# Side-chain swaps in a nanobody against an IS110-like transposase domain

A surface rich in glycine and proline offers few side chains to grip, leaving a binder to work with exposed backbone and shallow nonpolar patches. This site, on the transposase IS110-like N-terminal domain-containing protein from Actinomycetes, combined such loops with helical residues that included acids and a tyrosine. All structures and outcomes below came from computation, and none from experiment.

Target sequence: MFYVGIDVHRKRSQVAVIDQDGQVLANRNVPNGVEPILKVIGGLPPGTPAASGAAYGTSWLVELLEDYGFAPHLVHPSRCKVIASARLKNDKAGAAILGQLLRADLLPEA

Starting nanobody (VHH): QVQLVESGGGLVRPGGSLRLSCAASGSIPRLILMGWYRQAPGKQRELVARITKRGITFYADSVKGRFTISRDNAKNAVYLQMNSLKPEDTAVYYCNAVQSSRTRVEYWGQGTQVTVSS

Here is the predicted structure of the unmutated complex.
């Protein structure tokens, strides 16, 4: 089973893929958009949960995830100190913490 | 219930082409994904290609540039054009469809054999 963390920024997204044991299999910085994100996650099984640090204007990502059979989970990073802290460290930490909290069933969802 | 029926498999020489077809029938729900998987003897089933209802595609690296997936939403059909076939493409090819629902229900065809050999 896999878990996806996606942290969307103004022009780019950070995408992390985590296995059931918490191993980070990929953590990539890609342009915003359907094709770049599917390049990282498009081979994952339908129903794969995907957490996003939601920001205003990310409805396109939710639509993509639903259309491609993922299970989207949204969280506002400002409501969780662990997520906010990781995002301030760097983009890779932000995407990874979303995926790890999702894997551990600890994601504070909106 | 959805039934998926594949056709178009067969024997072909290396470098040749085949076109696989799959049609959904029965009480067809909204299908968000359609695609093709393959399984060679003694190997795990692997994803070959997927296509969304809006036409967004994904291909396994091993087939990228050689295979093309397409979809006819009016017919609830998906196609796989396979060009430049290699012996390693030999497998049973399975049609797959995913229902638009909270549970993400998957449907599978019975498979069609593709054999690439001299």
């Amino acid at each position: 089973m896999f878990y996806v963390g996606i942290d969307v920024h103004r022009k780019r997204s950070q995408v992390a893929v985590i296995d059931q044991d918490g191993q980070v299999l990929a953590n990539r910085n890609v342009p915003n958009g359907v094709e770049p994100i599917l390049k990282v996650i498009g081979g994952l099984p339908p129903g794969t949960p995907a957490a996003s640090g939601a920001a205003y204007g990310t409805s396109w990502l939710v639509e993509l995830l639903e259309d491609y059979g993922f299970a989207p989970h949204l969280v506002h990073p400002s409501r969780c100190k662990v997520i906010a802290s990781a995002r301030l460290k760097n983009d890779k930490a932000g995407a990874a913490i979303l995926g790890q909290l999702l894997r551990a069933d600890l994601l504070p969802e909106a | 219930q959805v039934q998926l029926v594949e056709s178009g498999g067969g024997l072909v020489r290396p470098g040749g082409s085949l076109r696989l077809s799959c049609a959904a029938s029965g009480s067809i729900p909204r299908l968000i994904l359609m695609g093709w998987y393959r399984q060679a003897p003694g190997k795990q089933r692997e994803l070959v290609a997927r296509i969304t209802k809006r036409g967004i595609t994904f291909y396994a690296d091993s087939v990228k540039g050689r295979f093309t997936i397409s979809r006819d939403n009016a017919k609830n059909a998906v196609y796989l054009q396979m060009n430049s076939l290699k012996p390693e493409d030999t497998a049973v090819y399975y049609c797959n469809a995913v229902q638009s629902s909270r549970t993400r229900v998957e449907y599978w065809g019975q498979g069609t054999q593709v054999t690439v050999s001299s």

Residues were numbered sequentially along each chain, not by an antibody scheme. Each design was built from and compared with the template, the best binder at that point.

## Design 1: S100R + R104V

The modeled complex suggested that S100R + R104V tightened binding relative to the starting nanobody. In CDR3, R104 had rested against target G47 and G69 and hydrogen-bonded to the backbone of G69 and F70. V104 kept the glycine contacts and added P46, while R100 bonded to the F70 backbone where serine had made no steady contact. The pair may have divided the work, with valine covering the nonpolar patch and arginine supplying the hydrogen bond. This design became the template.

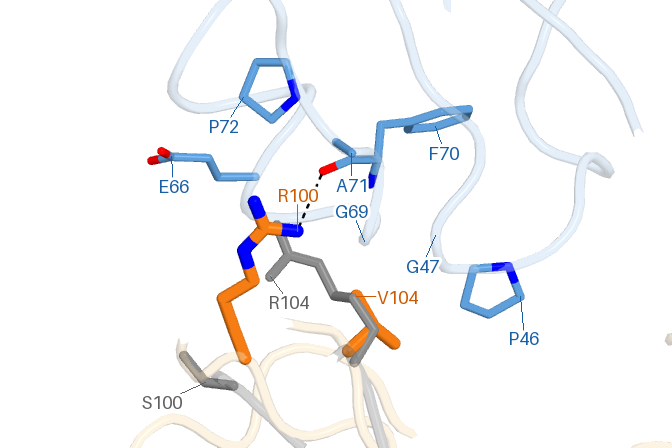
S100R + R104V near target P46, G47, G69 and F70, with old side chains gray, new ones orange and target residues blue. These views use one predicted model apiece and draw its polar contacts as dashes; the text counts only contacts that most of the models share.

## Design 2: I56D + F58L

After I56D + F58L, the binder was predicted to bind more loosely. In CDR2, D56 kept isoleucine's contact and backbone hydrogen bond with target Y68 but lost V34, a poor partner for a carboxylate. L58 reached only G42, whereas phenylalanine had also covered G43. Reduced nonpolar coverage was a plausible cause, and the template stood.

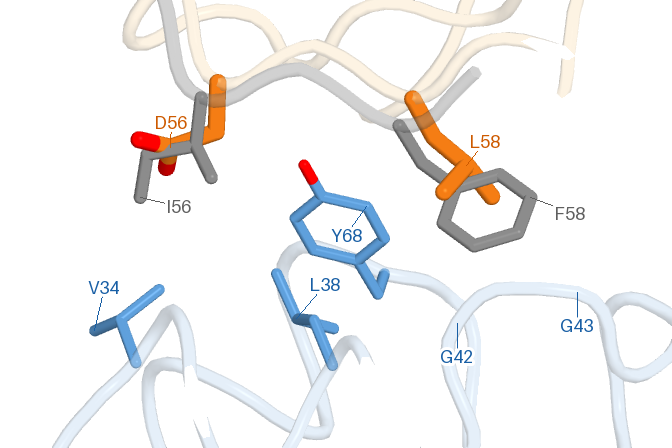
I56D + F58L beside target V34, G42, G43 and Y68.

## Design 3: R100F + E106L

The predicted consequence of R100F + E106L was greatly weakened binding. In the template's CDR3, R100 bonded to the target F70 backbone and E106 lay against P46. Both replacements were hydrophobic, and phenylalanine had no side-chain hydrogen-bond donor. The variant could not be placed reliably, leaving the cause unresolved, and it was dropped.

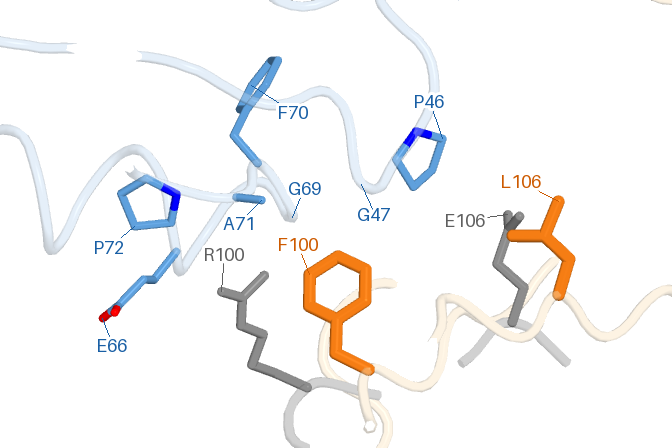
R100F + E106L near target P46, G69 and F70.

## Design 4: R50H + V104H

Modeling suggested that R50H + V104H loosened binding sharply. CDR2 residue R50 had hydrogen-bonded to the backbone of target G42 and L44 and touched P46, while V104 covered P46, G47 and G69. Histidine probably lacked the reach to bridge that loop as arginine did, but no dependable pose emerged to confirm this. Neither swap was kept.

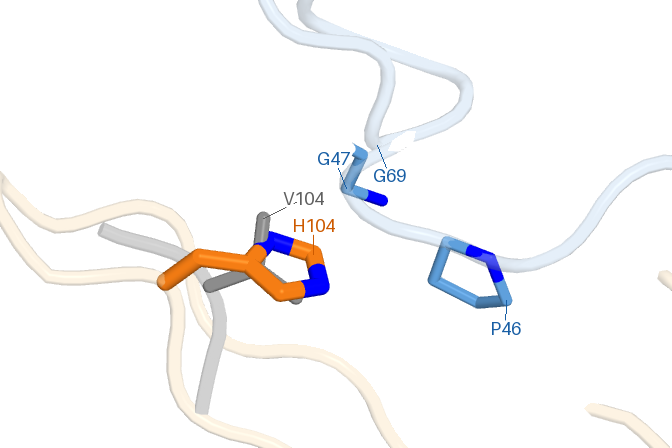
V104H beside target P46, G47 and G69.

## Design 5: L33I + F58I

After L33I + F58I, binding was expected to be much looser. CDR1 position 33 still touched target Y68. I58 retained G42 and gained L38 and Y68, but gave up G43. A branched side chain may have fitted the glycines less well than a flat ring, although the contacts did not explain so large a decline. The template was unchanged.

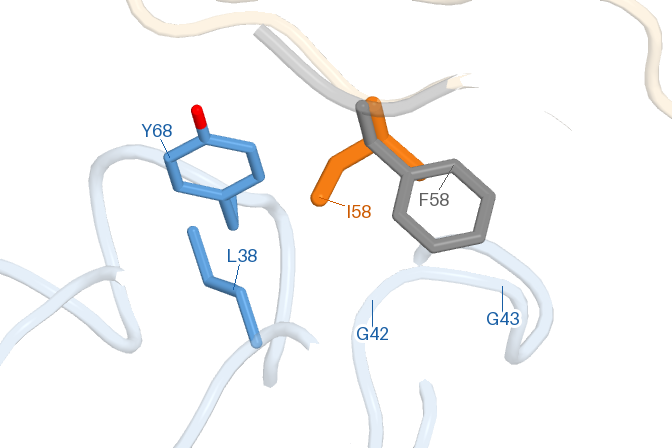
F58I among target L38, G42, G43 and Y68.

## Design 6: P29E + T52S

The computed consequence of P29E + T52S was strengthened binding. CDR1 position 29 made no steady target contact as either residue, and S52 in CDR2 touched target Y68 as threonine had. Elsewhere, binder F58 gained a backbone hydrogen bond with Y68, while V104 lost target G47. Removing a methyl group may have let CDR2 settle around the tyrosine, though an indirect effect of E29 could not be excluded. Both swaps entered the template.

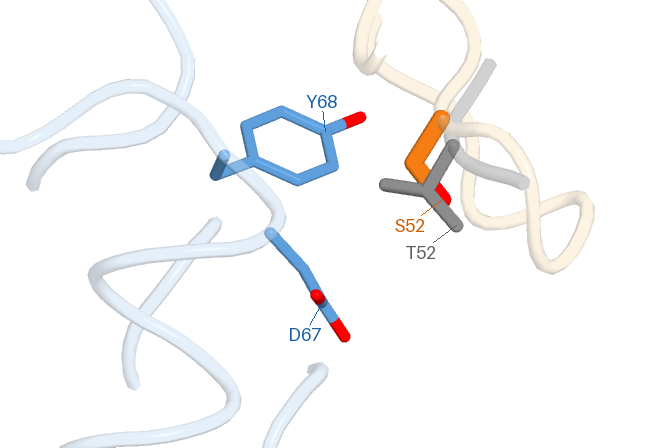
T52S beside target D67 and Y68.

## Design 7: L33W + F58P

The modeled complex indicated that L33W + F58P loosened binding greatly. W33 kept leucine's contact with target Y68, bonded to its backbone and reached G42. P58 stayed on G42 and G43 but lost both the contact and the backbone hydrogen bond with Y68. Binder R50, R54 and I56 also lost target Y68, the D67 salt bridge and V34, respectively. The bulky indole or the rigid proline may have displaced CDR2, and the pair was discarded.

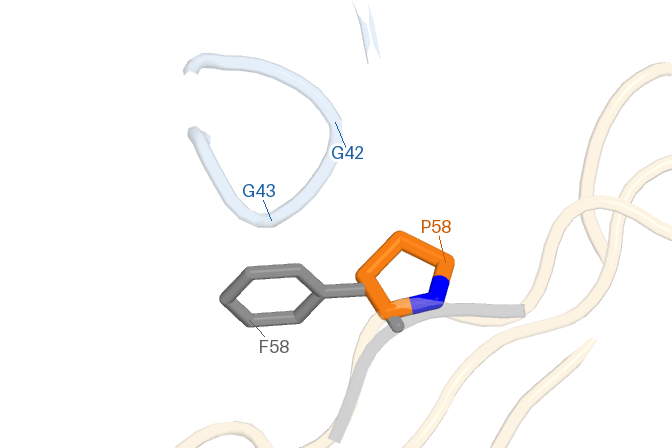
F58P near target G42 and G43, with the old binder laid onto the new pose.

## Design 8: I32T + S52Y

After I32T + S52Y, the binder was predicted to hold far more loosely. CDR1 residue I32 had only grazed target E66, D67 and G69, whereas T32 settled against D67. Y52 still touched target Y68, but binder R50 lost that residue and I56 lost its backbone hydrogen bond to it. The D67 salt bridge passed from binder R54 to R100, and V104 regained G47. A large ring at position 52 plausibly crowded CDR2, so the template remained preferable.

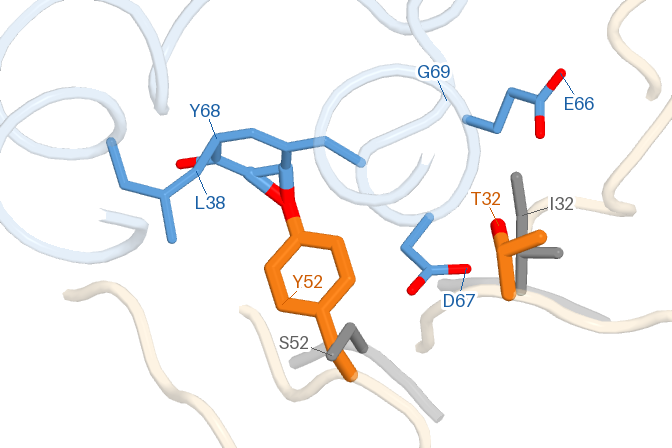
I32T + S52Y near target E66, D67, Y68 and G69.

## Design 9: R50F + I56M

The expected consequence of R50F + I56M was severely weakened binding. Phenylalanine could not reproduce the hydrogen bonds from R50 to the target G42 and L44 backbone. Methionine preserved the nonpolar character of I56, which had touched V34 and Y68, but was more flexible. The arginine swap seemed the likelier cause, although the pose was too uncertain to tell. Neither was carried forward.

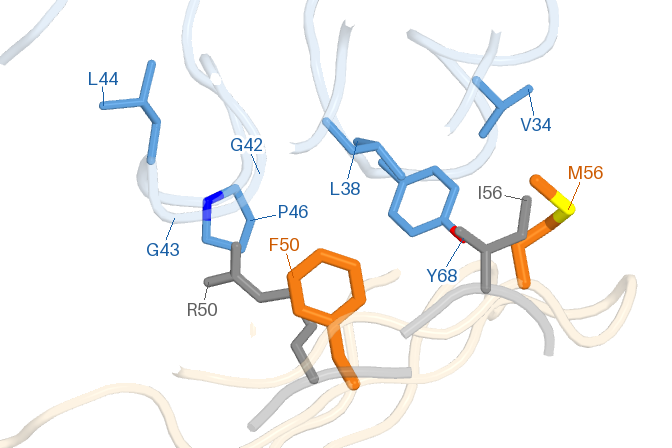
R50F + I56M near target V34, G42, L44 and Y68.

## Design 10: S52D + R54T

Modeling suggested that S52D + R54T loosened binding markedly. S52 had touched target Y68, and R54, also in CDR2, had formed a salt bridge with D67. The swaps removed a positive charge and added a negative one near an acidic helix, presumably creating repulsion. No trustworthy pose was obtained, and the template stood.

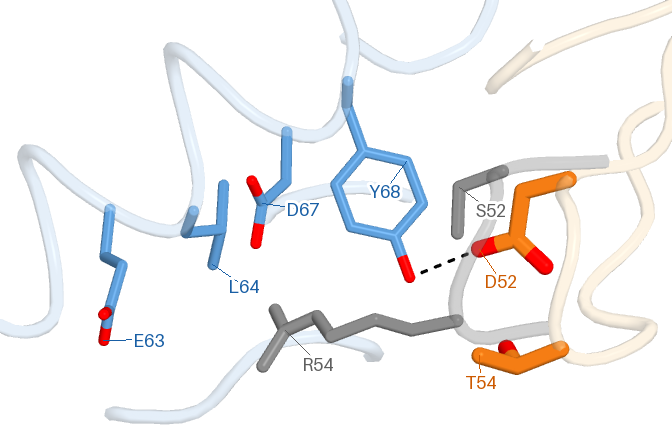
S52D + R54T near target E63, D67 and Y68.

## Design 11: R100K + V105I

After R100K + V105I, the binder was expected to bind more tightly. R100 had by then bonded to the backbone of target E66, G69 and F70, yet K100 made no steady contact. Neither did valine or isoleucine at CDR3 position 105. Binder R54 gained contact with target E63, but the local contacts did not explain the improvement. The backbone bonds from position 100 were evidently dispensable, and this design became the template.

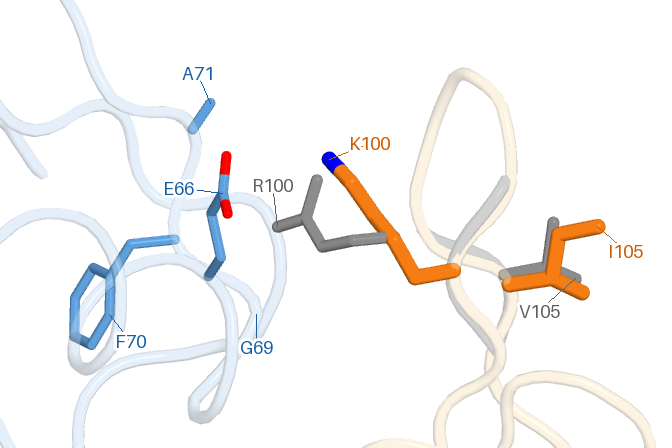
R100K + V105I near target E66, G69 and F70.

## Design 12: I32V + R54A

The predicted consequence of I32V + R54A was much weaker binding. R54 had formed salt bridges with target E63 and D67, whereas A54 merely brushed D67. Position 32 remained marginal, and binder V104 exchanged target G69 for G47. Loss of charge pairing with the helix was the most plausible explanation. The swaps were discarded.

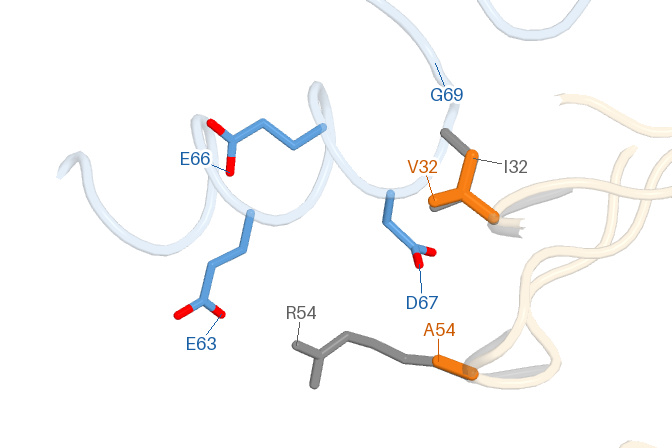
I32V + R54A near target E63, E66 and D67.

## Design 13: V98F + E106F

The modeled complex suggested that V98F + E106F loosened binding. Both CDR3 positions kept their contact with target P46, F98 added G69, and binder S52 gained D67. However, V104 lost both P46 and G69. The rings may have displaced the valine from this shallow patch without improving on it. The template was retained.

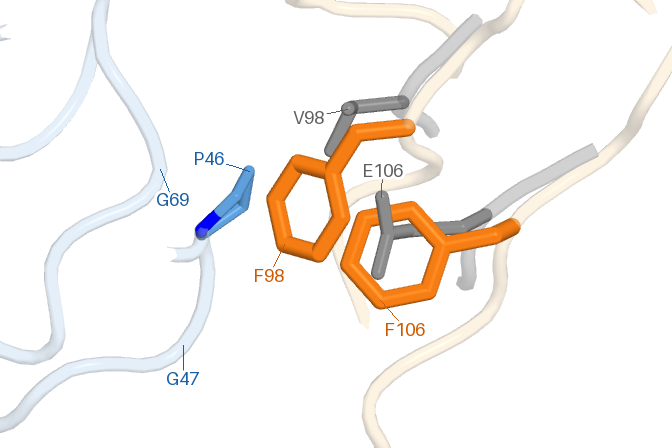
V98F + E106F beside target P46, G47 and G69.

## Design 14: R50D + F58R

After R50D + F58R, predicted binding was far looser. Aspartate reversed the charge of R50 and could not donate hydrogen bonds to the target G42 and L44 backbone. R58 put a charged chain where a ring had covered G42, G43 and Y68. Either change could have been disruptive, but the variant found no reliable placement and was dropped.

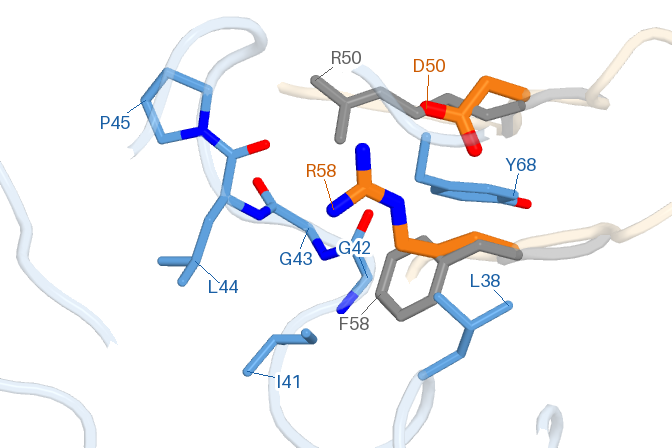
R50D + F58R near target G42, G43, L44 and Y68, with the variant laid onto the earlier design's pose.

## Design 15: I32Y + I51G

The computed consequence of I32Y + I51G was greatly weakened binding. Y32 firmed up isoleucine's faint contact with target G69, and binder L33 gained P46. G51 lost the light touch of I51 on target Y68, while S52 lost Y68 and R54 lost its E63 contact and salt bridge. Glycine may have deprived CDR2 of structural support, or tyrosine may have shifted the binder. Neither swap was kept.

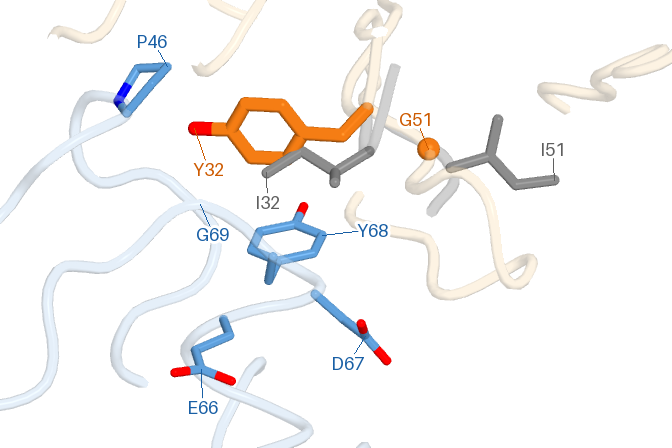
I32Y + I51G near target P46, D67, Y68 and G69.

## Design 16: K100L + V104Q

Modeling indicated that K100L + V104Q loosened binding substantially. Like lysine, L100 made no steady contact. Q104 kept target G69 and hydrogen-bonded to the backbone of G47, G69 and F70, but lost valine's contact with P46. The new bonds may not have repaid the cost of shedding water, and the lost positive charge may also have mattered. The template stood.

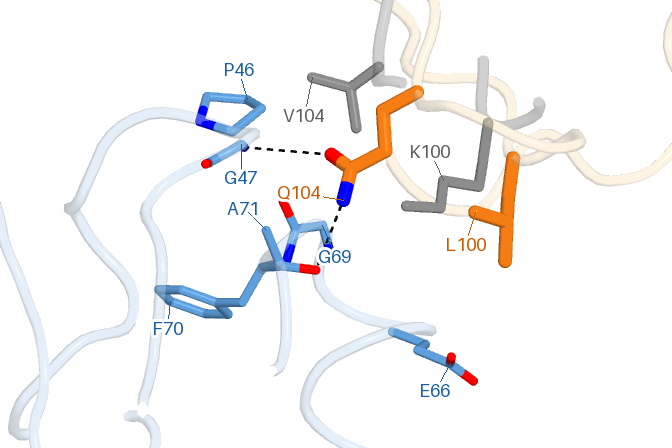
K100L + V104Q near target P46, G47, G69 and F70.

## What the predictions favored

Design 11 was the best overall, carrying P29E + T52S + S100K + R104V + V105I. It had a confidently modeled interface and was predicted to bind far better than the starting nanobody.

Final sequence: QVQLVESGGGLVRPGGSLRLSCAASGSIERLILMGWYRQAPGKQRELVARISKRGITFYADSVKGRFTISRDNAKNAVYLQMNSLKPEDTAVYYCNAVQKSRTVIEYWGQGTQVTVSS

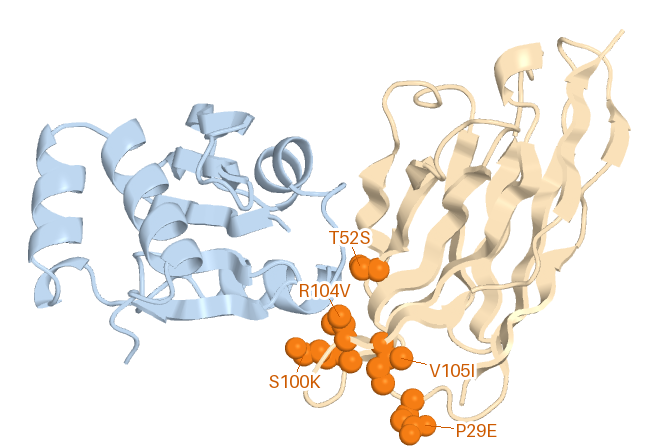
The final complex, with the target pale blue, the binder pale orange and side chains differing from the start as orange spheres.

Because swaps came in pairs, individual preferences remained inferences. The predictions favored surrounding target Y68 with binder L33, R50, S52, I56 and F58. They suggested a long hydrogen-bond donor at 50 for the G42 and L44 backbone, a small neutral residue at 52, a nonpolar one at 56 for V34, and a flat ring at 58 over G42 and G43. Arginine at 54 suited the acidic E63 and D67.

In CDR3, the predictions favored compact valines at 98 and 104 against target P46, alongside E106, and a basic residue at 100 even without steady contact. Changes to avoid included replacing R50, R54 or F58, introducing acids or glycine into CDR2, and adding large rings around Y68 or P46. Extra contacts alone did not ensure better predicted binding.